A protein surface that mixes acidic side chains with nonpolar ones poses a double problem: a binder must cover the nonpolar patches without stripping water from charges it cannot pair. The largely helical site considered here, on a YCII-related domain-containing protein from Paenibacillaceae, is such a surface, with glutamates and histidines set among alanine, leucine and tyrosine. The binder is an antibody Fv. Every structure and outcome described is computed, and none is measured.

The target sequence: MKLFAVFLRNQNQEHAQEHLQAHIDYLSGLRAEGKVLANGRLLEGWGGIVLFRGSNLDEVLELVKQDPFVIHEVRSYEIFEWDAKWAPNVTIS

The starting antibody: VH: QVQLQESGPELVKPGASVKISCKASGYTFTEGAMSWVKQSNGKSLEWIGIIYPLTGETNYNQKFKGKATLTVDQASSTAYMQLNSLTSEDSAVYYCVRSPFLALDPAYWGQGTTLTVSS VL: DIVLTQSPSSIYASLGERVTLTCKASQDIYKFLNWFQQKPGKSPKTLIYRASKLADGVPSRFSGGGSGQDYSLTISSLEFEDIGIYYCLQGFFNYHTFGGGTRLEIK

The two are predicted to dock like this:
């Protein structure tokens, strides 16, 4: 399994509130299924970061494209495969 | 290949409890959610609830709160549903279903467990 | 709660005919819609997931489509083995709801 850093940059905010709960629920479900290791809004920044776990870029891209915020162009995305280094007391399985 | 093997048919008396098992194979058990579905009279489908094996978190259809309890054992890749205070209205076929809603894979259904509640 | 309304409730069609079933959601479900078939005495079989993706082993005469609140399942040329009940299921987030089913029979 590989790791992917996904950057969700704010775009058209006109419909953001309409899709916010669906976006939150989608990412929460991905965390619960082990597809997302962590995600969060940049508190004083341009959007949010999502850490994906997947077999390849195409699988991660499909999941990112299903995000309600991406479907409705509330956020754009950039995806990078990430050679993460973990602190000794952090376990990823 | 994904397989869900449910426990065998149950014949029980009103007021009893039953625990139905669903053993999963062919995928990483923690990388999916498990739903439970009731089918009455060979047609009516009702979602009972969902459990996430990774965290043990659950969500229930309000109709089945207090009736059903969902658990998992990650070590054996097995999901369980306990049904309490059985009545004749609980007689149905019960399916476990590897949840389709967030995975790249299609839903996979168990073979079904027939429960008969009879005095 | 998200309500799924299937139509029609029954279809009587001839072999080789094109058949279309619909499923309408009470709100946007972002293509988290699945179709499955159940034959008498058998467990359900998934046909379509994520609104339009064909499950493994499902004949190519089956297709799905739609977005937002409006979804459809099409059988391009009906075969005898397609007799059964077809259900839609929404799988968005941590709860599910089912359509009432569409019974498909051959004339």
């Amino acid at each position: 399994m590989k790791l992917f850093a996904v950057f969700l940059r704010n775009q058209n905010q006109e419909h953001a509130q309409e899709h916010l709960q669906a976006h939150i629920d989608y990412l929460s479900g991905l965390r619960a299924e082990g597809k997302v290791l962590a995600n969060g809004r940049l508190l004083e920044g341009w959007g949010g970061i999502v850490l994906f776990r997947g077999s390849n870029l195409d699988e991660v891209l499909e999941l990112v494209k299903q995000d309600p915020f991406v479907i409705h162009e509330v956020r754009s995305y950039e995806i990078f495969e990430w050679d993460a280094k973990w602190a000794p007391n952090v376990t990823i399985s | 290949q994904v397989q869900l093997q449910e426990s065998g048919p149950e014949l029980v008396k009103p007021g009893a409890s039953v625990k139905i098992s669903c053993k999963a194979s062919g995928y990483t058990f923690t990388e999916g959610a498990m739903s439970w579905v009731k089918q009455s009279n060979g047609k009516s489908l009702e979602w009972i609830g969902i459990i996430y094996p990774l965290t043990g978190e659950t969500n229930y259809n309000q109709k089945f709160k207090g009736k059903a309890t969902l658990t998992v054992d990650q070590a054996s890749s097995t999901a369980y549903m306990q049904l309490n205070s059985l009545t004749s209205e609980d007689s149905a076929v019960y399916y476990c279903v590897r949840s389709p809603f967030l995975a790249l894979d299609p839903a996979y259904w168990g073979q079904g467990t027939t429960l008969t509640v009879s005095s | 709660d998200i309500v799924l309304t299937q139509s029609p409730s029954s279809i009587y069609a001839s072999l080789g005919e094109r058949v279309t079933l619909t499923c309408k959601a009470s709100q946007d479900i972002y293509k988290f819609l699945n179709w499955f078939q159940q034959k008498p005495g058998k467990s359900p079989k998934t046909l379509i997931y994520r609104a339009s993706k064909l499950a493994d082993g499902v004949p190519s005469r089956f297709s799905g489509g739609g977005s937002g609140q409006d979804y459809s399942l099409t059988i391009s040329s009906l075969e005898f083995e397609d007799i059964g009940i077809y259900y839609c299921l929404q799988g968005f987030f941590n709860y599910h709801t089912f359509g009432g089913g569409t019974r498909l029979e051959i004339k």

Antibody residues are marked HC (heavy chain) or LC (light chain) and numbered sequentially along each chain; unmarked residues belong to the target. At the outset, HC Y52 lies against target A32 and E33, and HC L102 covers Y26, G29 and E33. LC Y30 sits among H19, A22, P68 and H72, while LC R50 and LC K53 both pair with E62. Each step modifies the working design, the best so far, and is judged against it.

The first step, HC L102→I/LC K53→G, is predicted to be neutral. In CDR-H3, isoleucine keeps leucine's contacts with target Y26, G29 and E33 and adds L30, while glycine in CDR-L2 gives up a salt bridge to E62. A gain may offset a loss, or both may matter little. The starting design stays.

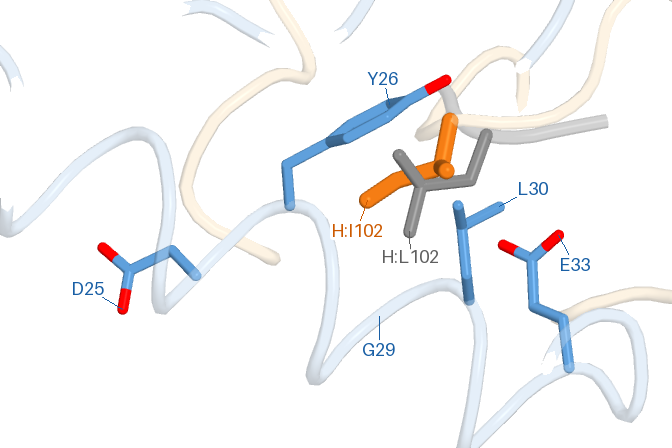
HC L102→I beside target Y26, G29, L30 and E33, with the old side chain gray, the new one orange and target residues blue. Each close-up shows one of several predicted models, with close polar atoms joined by dashes; a bond that most other predictions lack is treated as absent in the text.

With HC Y52→N/HC L102→P, predicted binding is weaker. The original residues cover the target helix from Y26 to E33, and the variant cannot be placed reliably. Asparagine offers less surface than tyrosine and proline constrains the backbone, so either could be responsible.

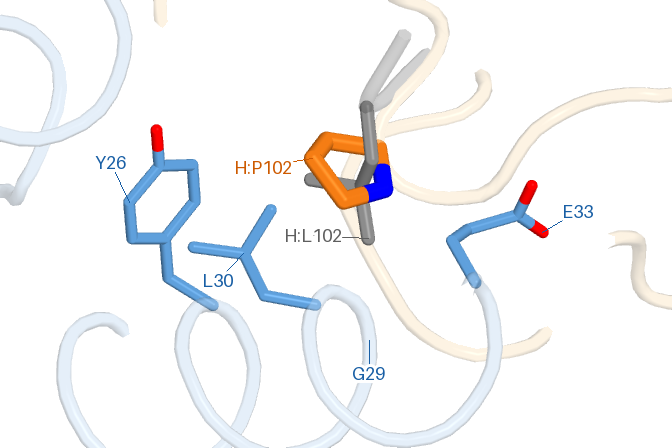
HC L102→P near target Y26, G29, L30 and E33.

HC F101→Y/LC Y30→W scores below the working design. HC F101 only grazes target E33, but LC Y30, in CDR-L1, packs extensively and hydrogen-bonds to H19. The new geometry is uncertain, although a larger ring without a hydroxyl may suit that niche poorly.

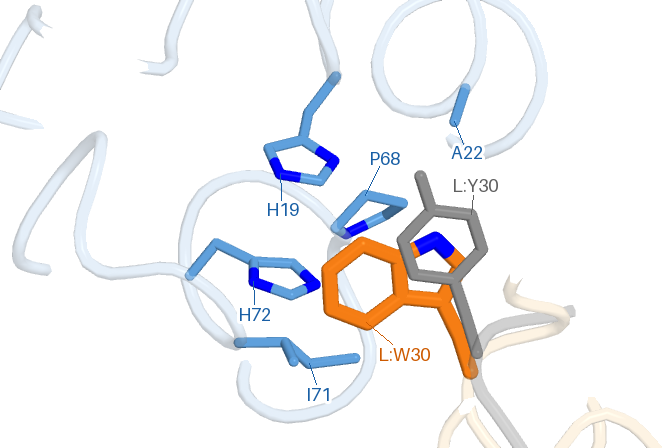
LC Y30→W, overlaid on the earlier pose, among target H19, A22, P68, I71 and H72.

The pair HC E31→M/HC L102→R is predicted to be deleterious. HC E31, in CDR-H1, merely brushes target M1, E33 and K35, whereas HC L102 rests on Y26 and G29. No dependable arrangement emerges, but bringing a charge onto that uncharged surface is a plausible cost.

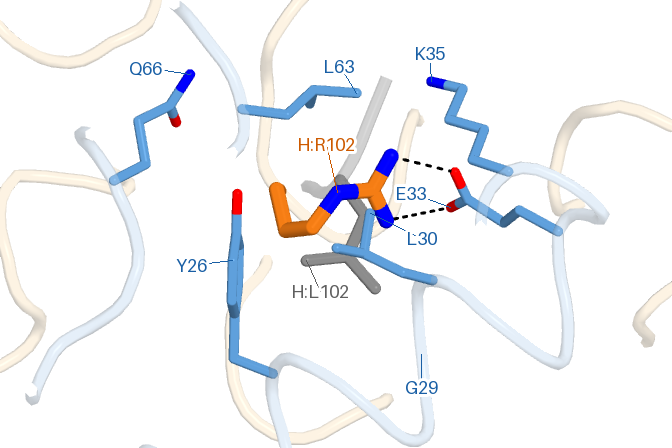
HC L102→R with target Y26, G29, L30 and E33.

HC L54→F/HC G56→D/HC F101→W is predicted to be beneficial, and all three substitutions enter the working design. In CDR-H2, a leucine that skims target R31, A32 and G34 gives way to a ring that packs against E33 and G34, and neighboring HC T55 settles onto A32. In CDR-H3, tryptophan turns a marginal touch on E33 into packing across G29, L30 and E33. HC position 56 makes no lasting contact in either form. The broader aromatic surfaces probably supply the gain, though their shares cannot be separated.

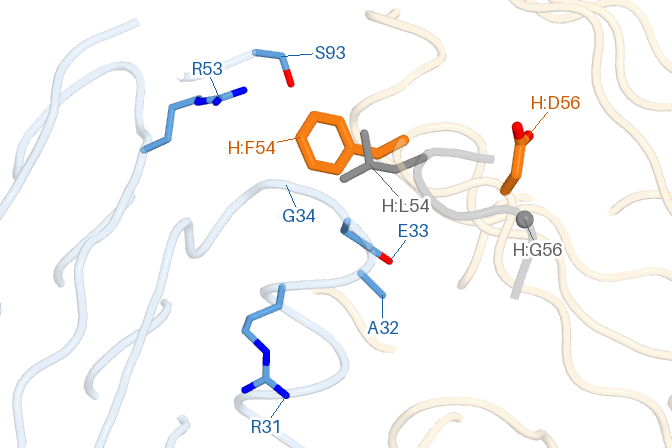
HC L54→F/HC G56→D near target R31, A32, E33, G34 and R53.

Predicted binding is much weaker after HC A103→L/LC Y30→N/LC F32→I. Beforehand, HC A103 touches target Q66, LC F32 covers Y26 and Q66, and LC Y30 fills the niche between H19 and H72. The variant has no trustworthy placement. Removing two well-engaged CDR-L1 rings at once is the likeliest explanation.

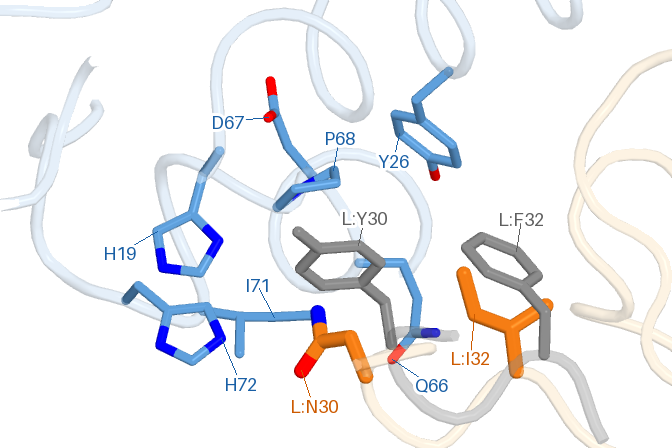
LC Y30→N/LC F32→I, overlaid on the earlier pose, with target H19, Y26, Q66, P68 and H72.

HC F54→H/HC A103→H/LC F32→Y scores below the working design. Each substitution adds polarity to a packing group, the first against target E33 and G34, the second against Q66, and the third against Y26 and Q66. Burying polar atoms without partners could be costly, but the modelled complex is too uncertain to show it.

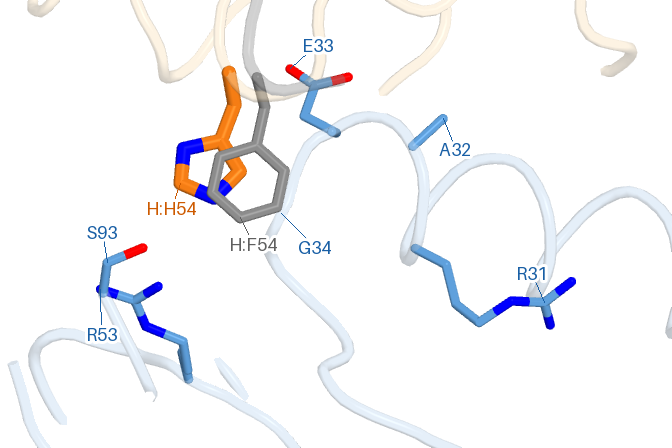
HC F54→H beside target A32, E33, G34 and R53.

For HC P100→R/LC F92→L, predicted binding is stronger, and both substitutions are kept. Arginine lightly touches target E33, where proline had no stable contact, and in CDR-L3 leucine meets Y26 where phenylalanine met A22. HC W101 also shifts, leaving G29, reaching K35 and L63, and making a backbone hydrogen bond to E33, while HC L104 loses E62. Removing proline may free CDR-H3 to seat its tryptophan better, although the light-chain change could contribute too.

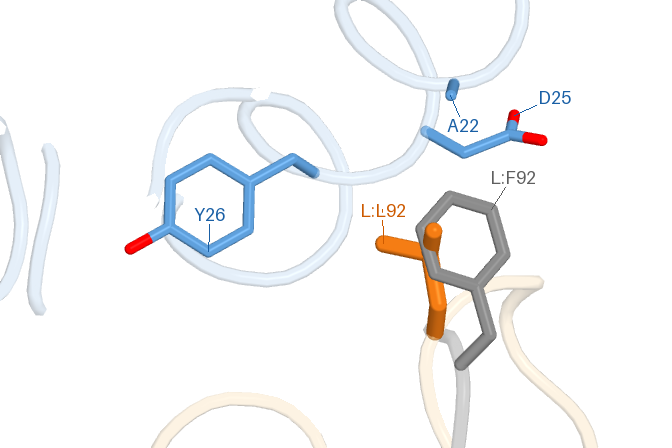
LC F92→L with target A22, D25 and Y26.

The step HC R100→H/HC L104→V/LC N94→D is predicted to be strongly deleterious. It replaces the arginine near target E33, shortens a leucine lying on Y26 and Q66, and puts a negative charge on a residue that hydrogen-bonds to S28. The new contacts are unresolved; lost reach and a less favorable charge against this acidic site are both possible causes.

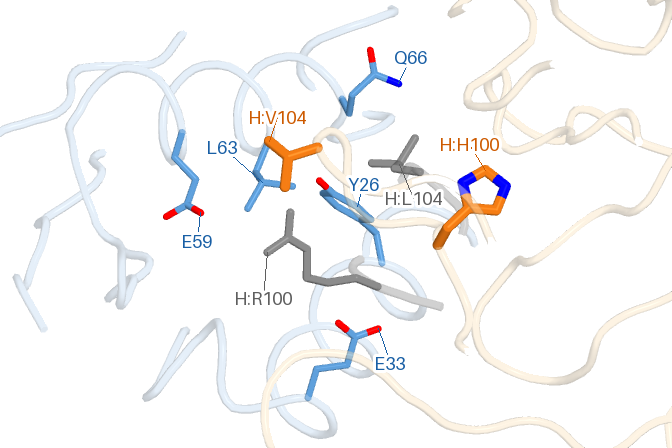
HC R100→H/HC L104→V, overlaid on the earlier pose, with target Y26, E33, L63 and Q66.

HC G32→D/HC L102→F scores far below the working design. The glycine lies just at target E33, and the leucine covers Y26, G29 and L30 while its backbone bonds to E33. With no reliable model of the variant, one can only infer that aspartate repels E33 or that the rigid ring fits poorly against the helix.

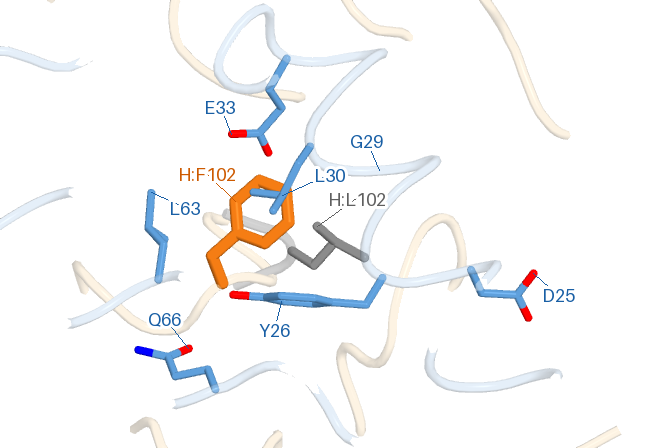
HC L102→F near target Y26, G29, L30 and E33.

Predicted binding is essentially unchanged by HC A33→S/HC L102→M/HC D105→S, which is not carried forward. Methionine reproduces leucine's contacts, HC S33 comes just within reach of target E33, and HC position 105 stays unengaged. The E62 salt bridge passes from LC R50 to LC K53, with the arginine bonding to Q66 instead. HC W101 loses L30 and HC L104 loses Y26, so the exchanges appear to balance.

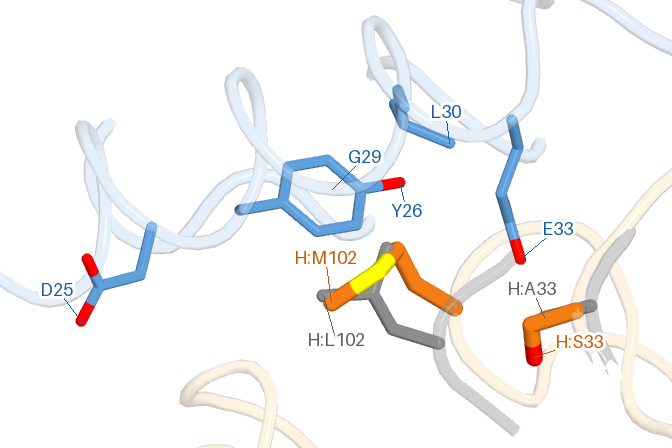
HC A33→S/HC L102→M with target Y26, G29, L30 and E33.

HC F54→R/HC W101→F is predicted to be deleterious. Arginine keeps target G34 and bonds to the backbone of S93, but gives up E33 packing and approaches the like charge of R53. The smaller ring at HC position 101 retains the backbone bond to E33, yet lies on Y26, G29 and E33 instead of reaching L30, K35, E59 and L63. Repulsion and reduced reach may both count.

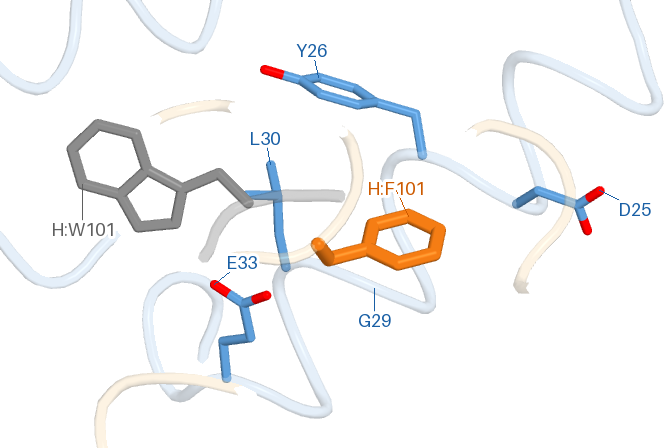
HC W101→F, with the old binder overlaid on the new pose, near target Y26, G29, L30 and E33.

After HC E57→F/HC L102→I, predicted binding is weaker. Phenylalanine firms up a faint contact with target A32, but isoleucine loses G29 and the backbone bond to E33, and HC W101 withdraws from K35 and L63. E33 finds new partners in HC G32 and HC R100, though the latter also nears positively charged K35. Since isoleucine was tolerated in the first step, any penalty from its branched shape probably depends on the surrounding loop.

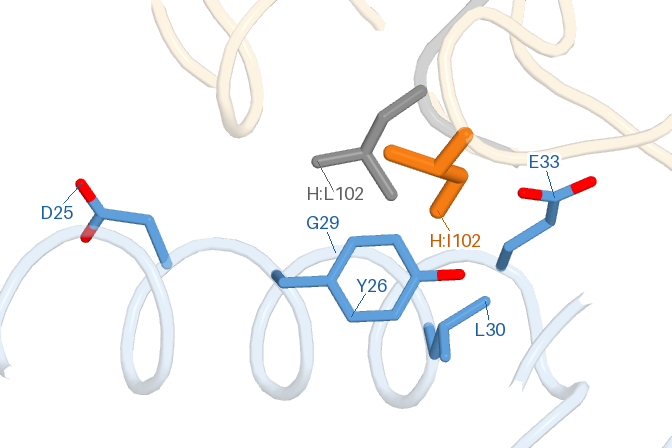
HC L102→I beside target D25, Y26, G29, L30 and E33.

HC T30→R/HC G32→F/HC L102→R scores far below the working design. HC R30 lands near target R53, another positive charge, and HC F32 finds no steady partner. HC R102 keeps Y26 and bonds to the backbone of D25, but abandons G29, L30 and E33, while HC W101 loses L30, K35 and L63. This erosion of the central packing probably outweighs new light-chain contacts with Q21 and Q66.

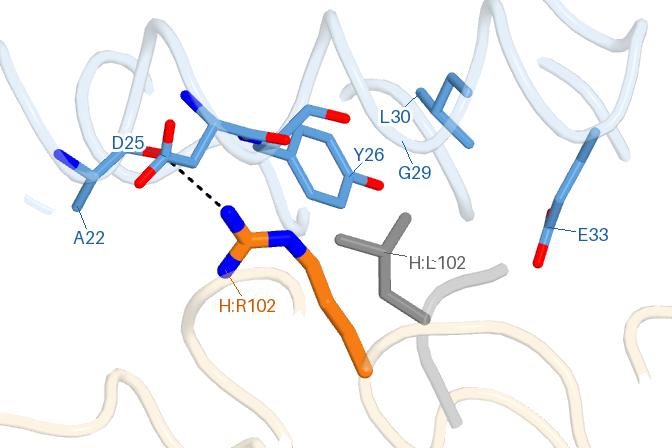
HC L102→R with target D25, Y26, G29, L30 and E33.

The combination HC L102→M/HC D105→S/LC R50→S is predicted to be beneficial and becomes the working design. Methionine preserves the packing on target Y26, G29 and L30 and the backbone bond to E33. Neither serine holds the target, and LC K53 takes over the E62 salt bridge from LC R50. The same two heavy-chain substitutions were neutral alongside HC A33→S, so the difference lies in adding LC R50→S, retaining HC A33, or both. The salt bridge moved in that step too, so it does not explain the gain.

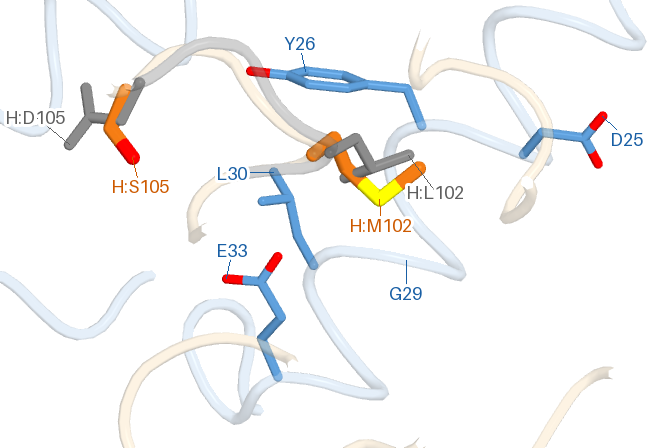
HC L102→M/HC D105→S near target Y26, G29, L30 and E33.

Predicted binding is far weaker with HC E31→I/HC F54→P/LC L92→H. The glutamate scarcely reaches target M1, but the phenylalanine covers E33 and G34, and the leucine rests on Y26. The variant's position cannot be established. Proline removes a ring and may distort CDR-H2, while histidine makes a packing side chain polar.

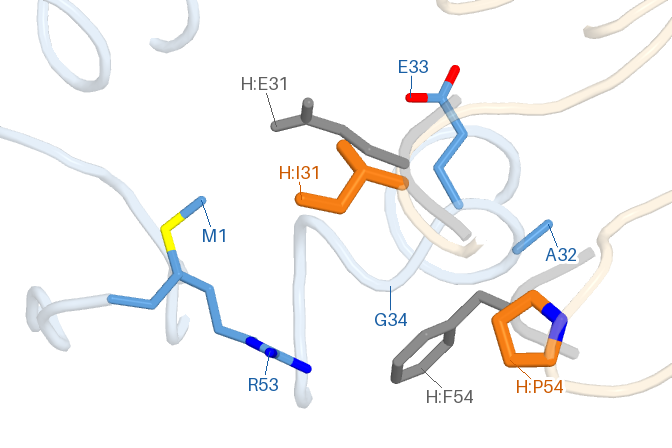
HC E31→I/HC F54→P, overlaid on the earlier pose, with target M1, E33, G34 and R53.

HC A103→F/LC Y95→P scores above the working design and is adopted. Neither position has a persistent target contact just before or after the change. Elsewhere, HC F54 gains target R53, HC E57 gains A32, LC L92 replaces LC F93 on D25, and HC M102 loses L30. The effect seems indirect, perhaps through the shapes of CDR-H3 and CDR-L3, but the contacts leave the cause open.

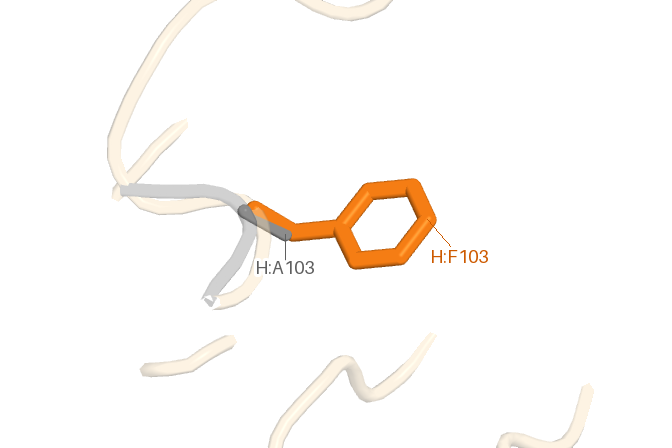
HC A103→F, with no target residue close enough to be drawn.

This last design is the best overall, with a confidently modelled interface and predicted binding far stronger than at the start. It carries HC L54→F/G56→D/P100→R/F101→W/L102→M/A103→F/D105→S and LC R50→S/F92→L/Y95→P.

The final sequence: VH: QVQLQESGPELVKPGASVKISCKASGYTFTEGAMSWVKQSNGKSLEWIGIIYPFTDETNYNQKFKGKATLTVDQASSTAYMQLNSLTSEDSAVYYCVRSRWMFLSPAYWGQGTTLTVSS VL: DIVLTQSPSSIYASLGERVTLTCKASQDIYKFLNWFQQKPGKSPKTLIYSASKLADGVPSRFSGGGSGQDYSLTISSLEFEDIGIYYCLQGLFNPHTFGGGTRLEIK

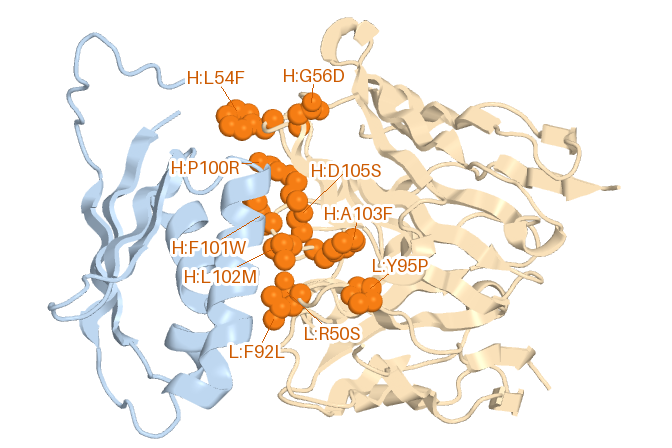
The final complex, with the target pale blue, the binder pale orange and side chains that differ from the start as orange spheres.

The predictions favor a binder that covers this site with aromatic and flexible nonpolar side chains, supported by a few polar bonds. At the center, they favor tryptophan at HC 101, reaching target L30, K35, E59 and L63 while its backbone bonds to E33, and leucine or methionine at HC 102 over Y26 and G29. HC L104, LC F32 and LC L92 complete the nonpolar enclosure of Y26. On one flank, the rings of HC Y52 and HC F54 cover A32 to G34. On the other, LC Y30 combines packing with a hydrogen bond to H19, and LC D28 bonds to H72. A single cationic partner, LC K53, appears sufficient for E62.

The predictions disfavor combinations that put arginine, proline or phenylalanine at HC 102, replace the rings at HC 54 or LC 30, enlarge HC G32, or bring positive charge near target R53. They also suggest that loop residues with little direct contact are worth varying. Because every step changes several residues together, these preferences remain inferences about individual positions.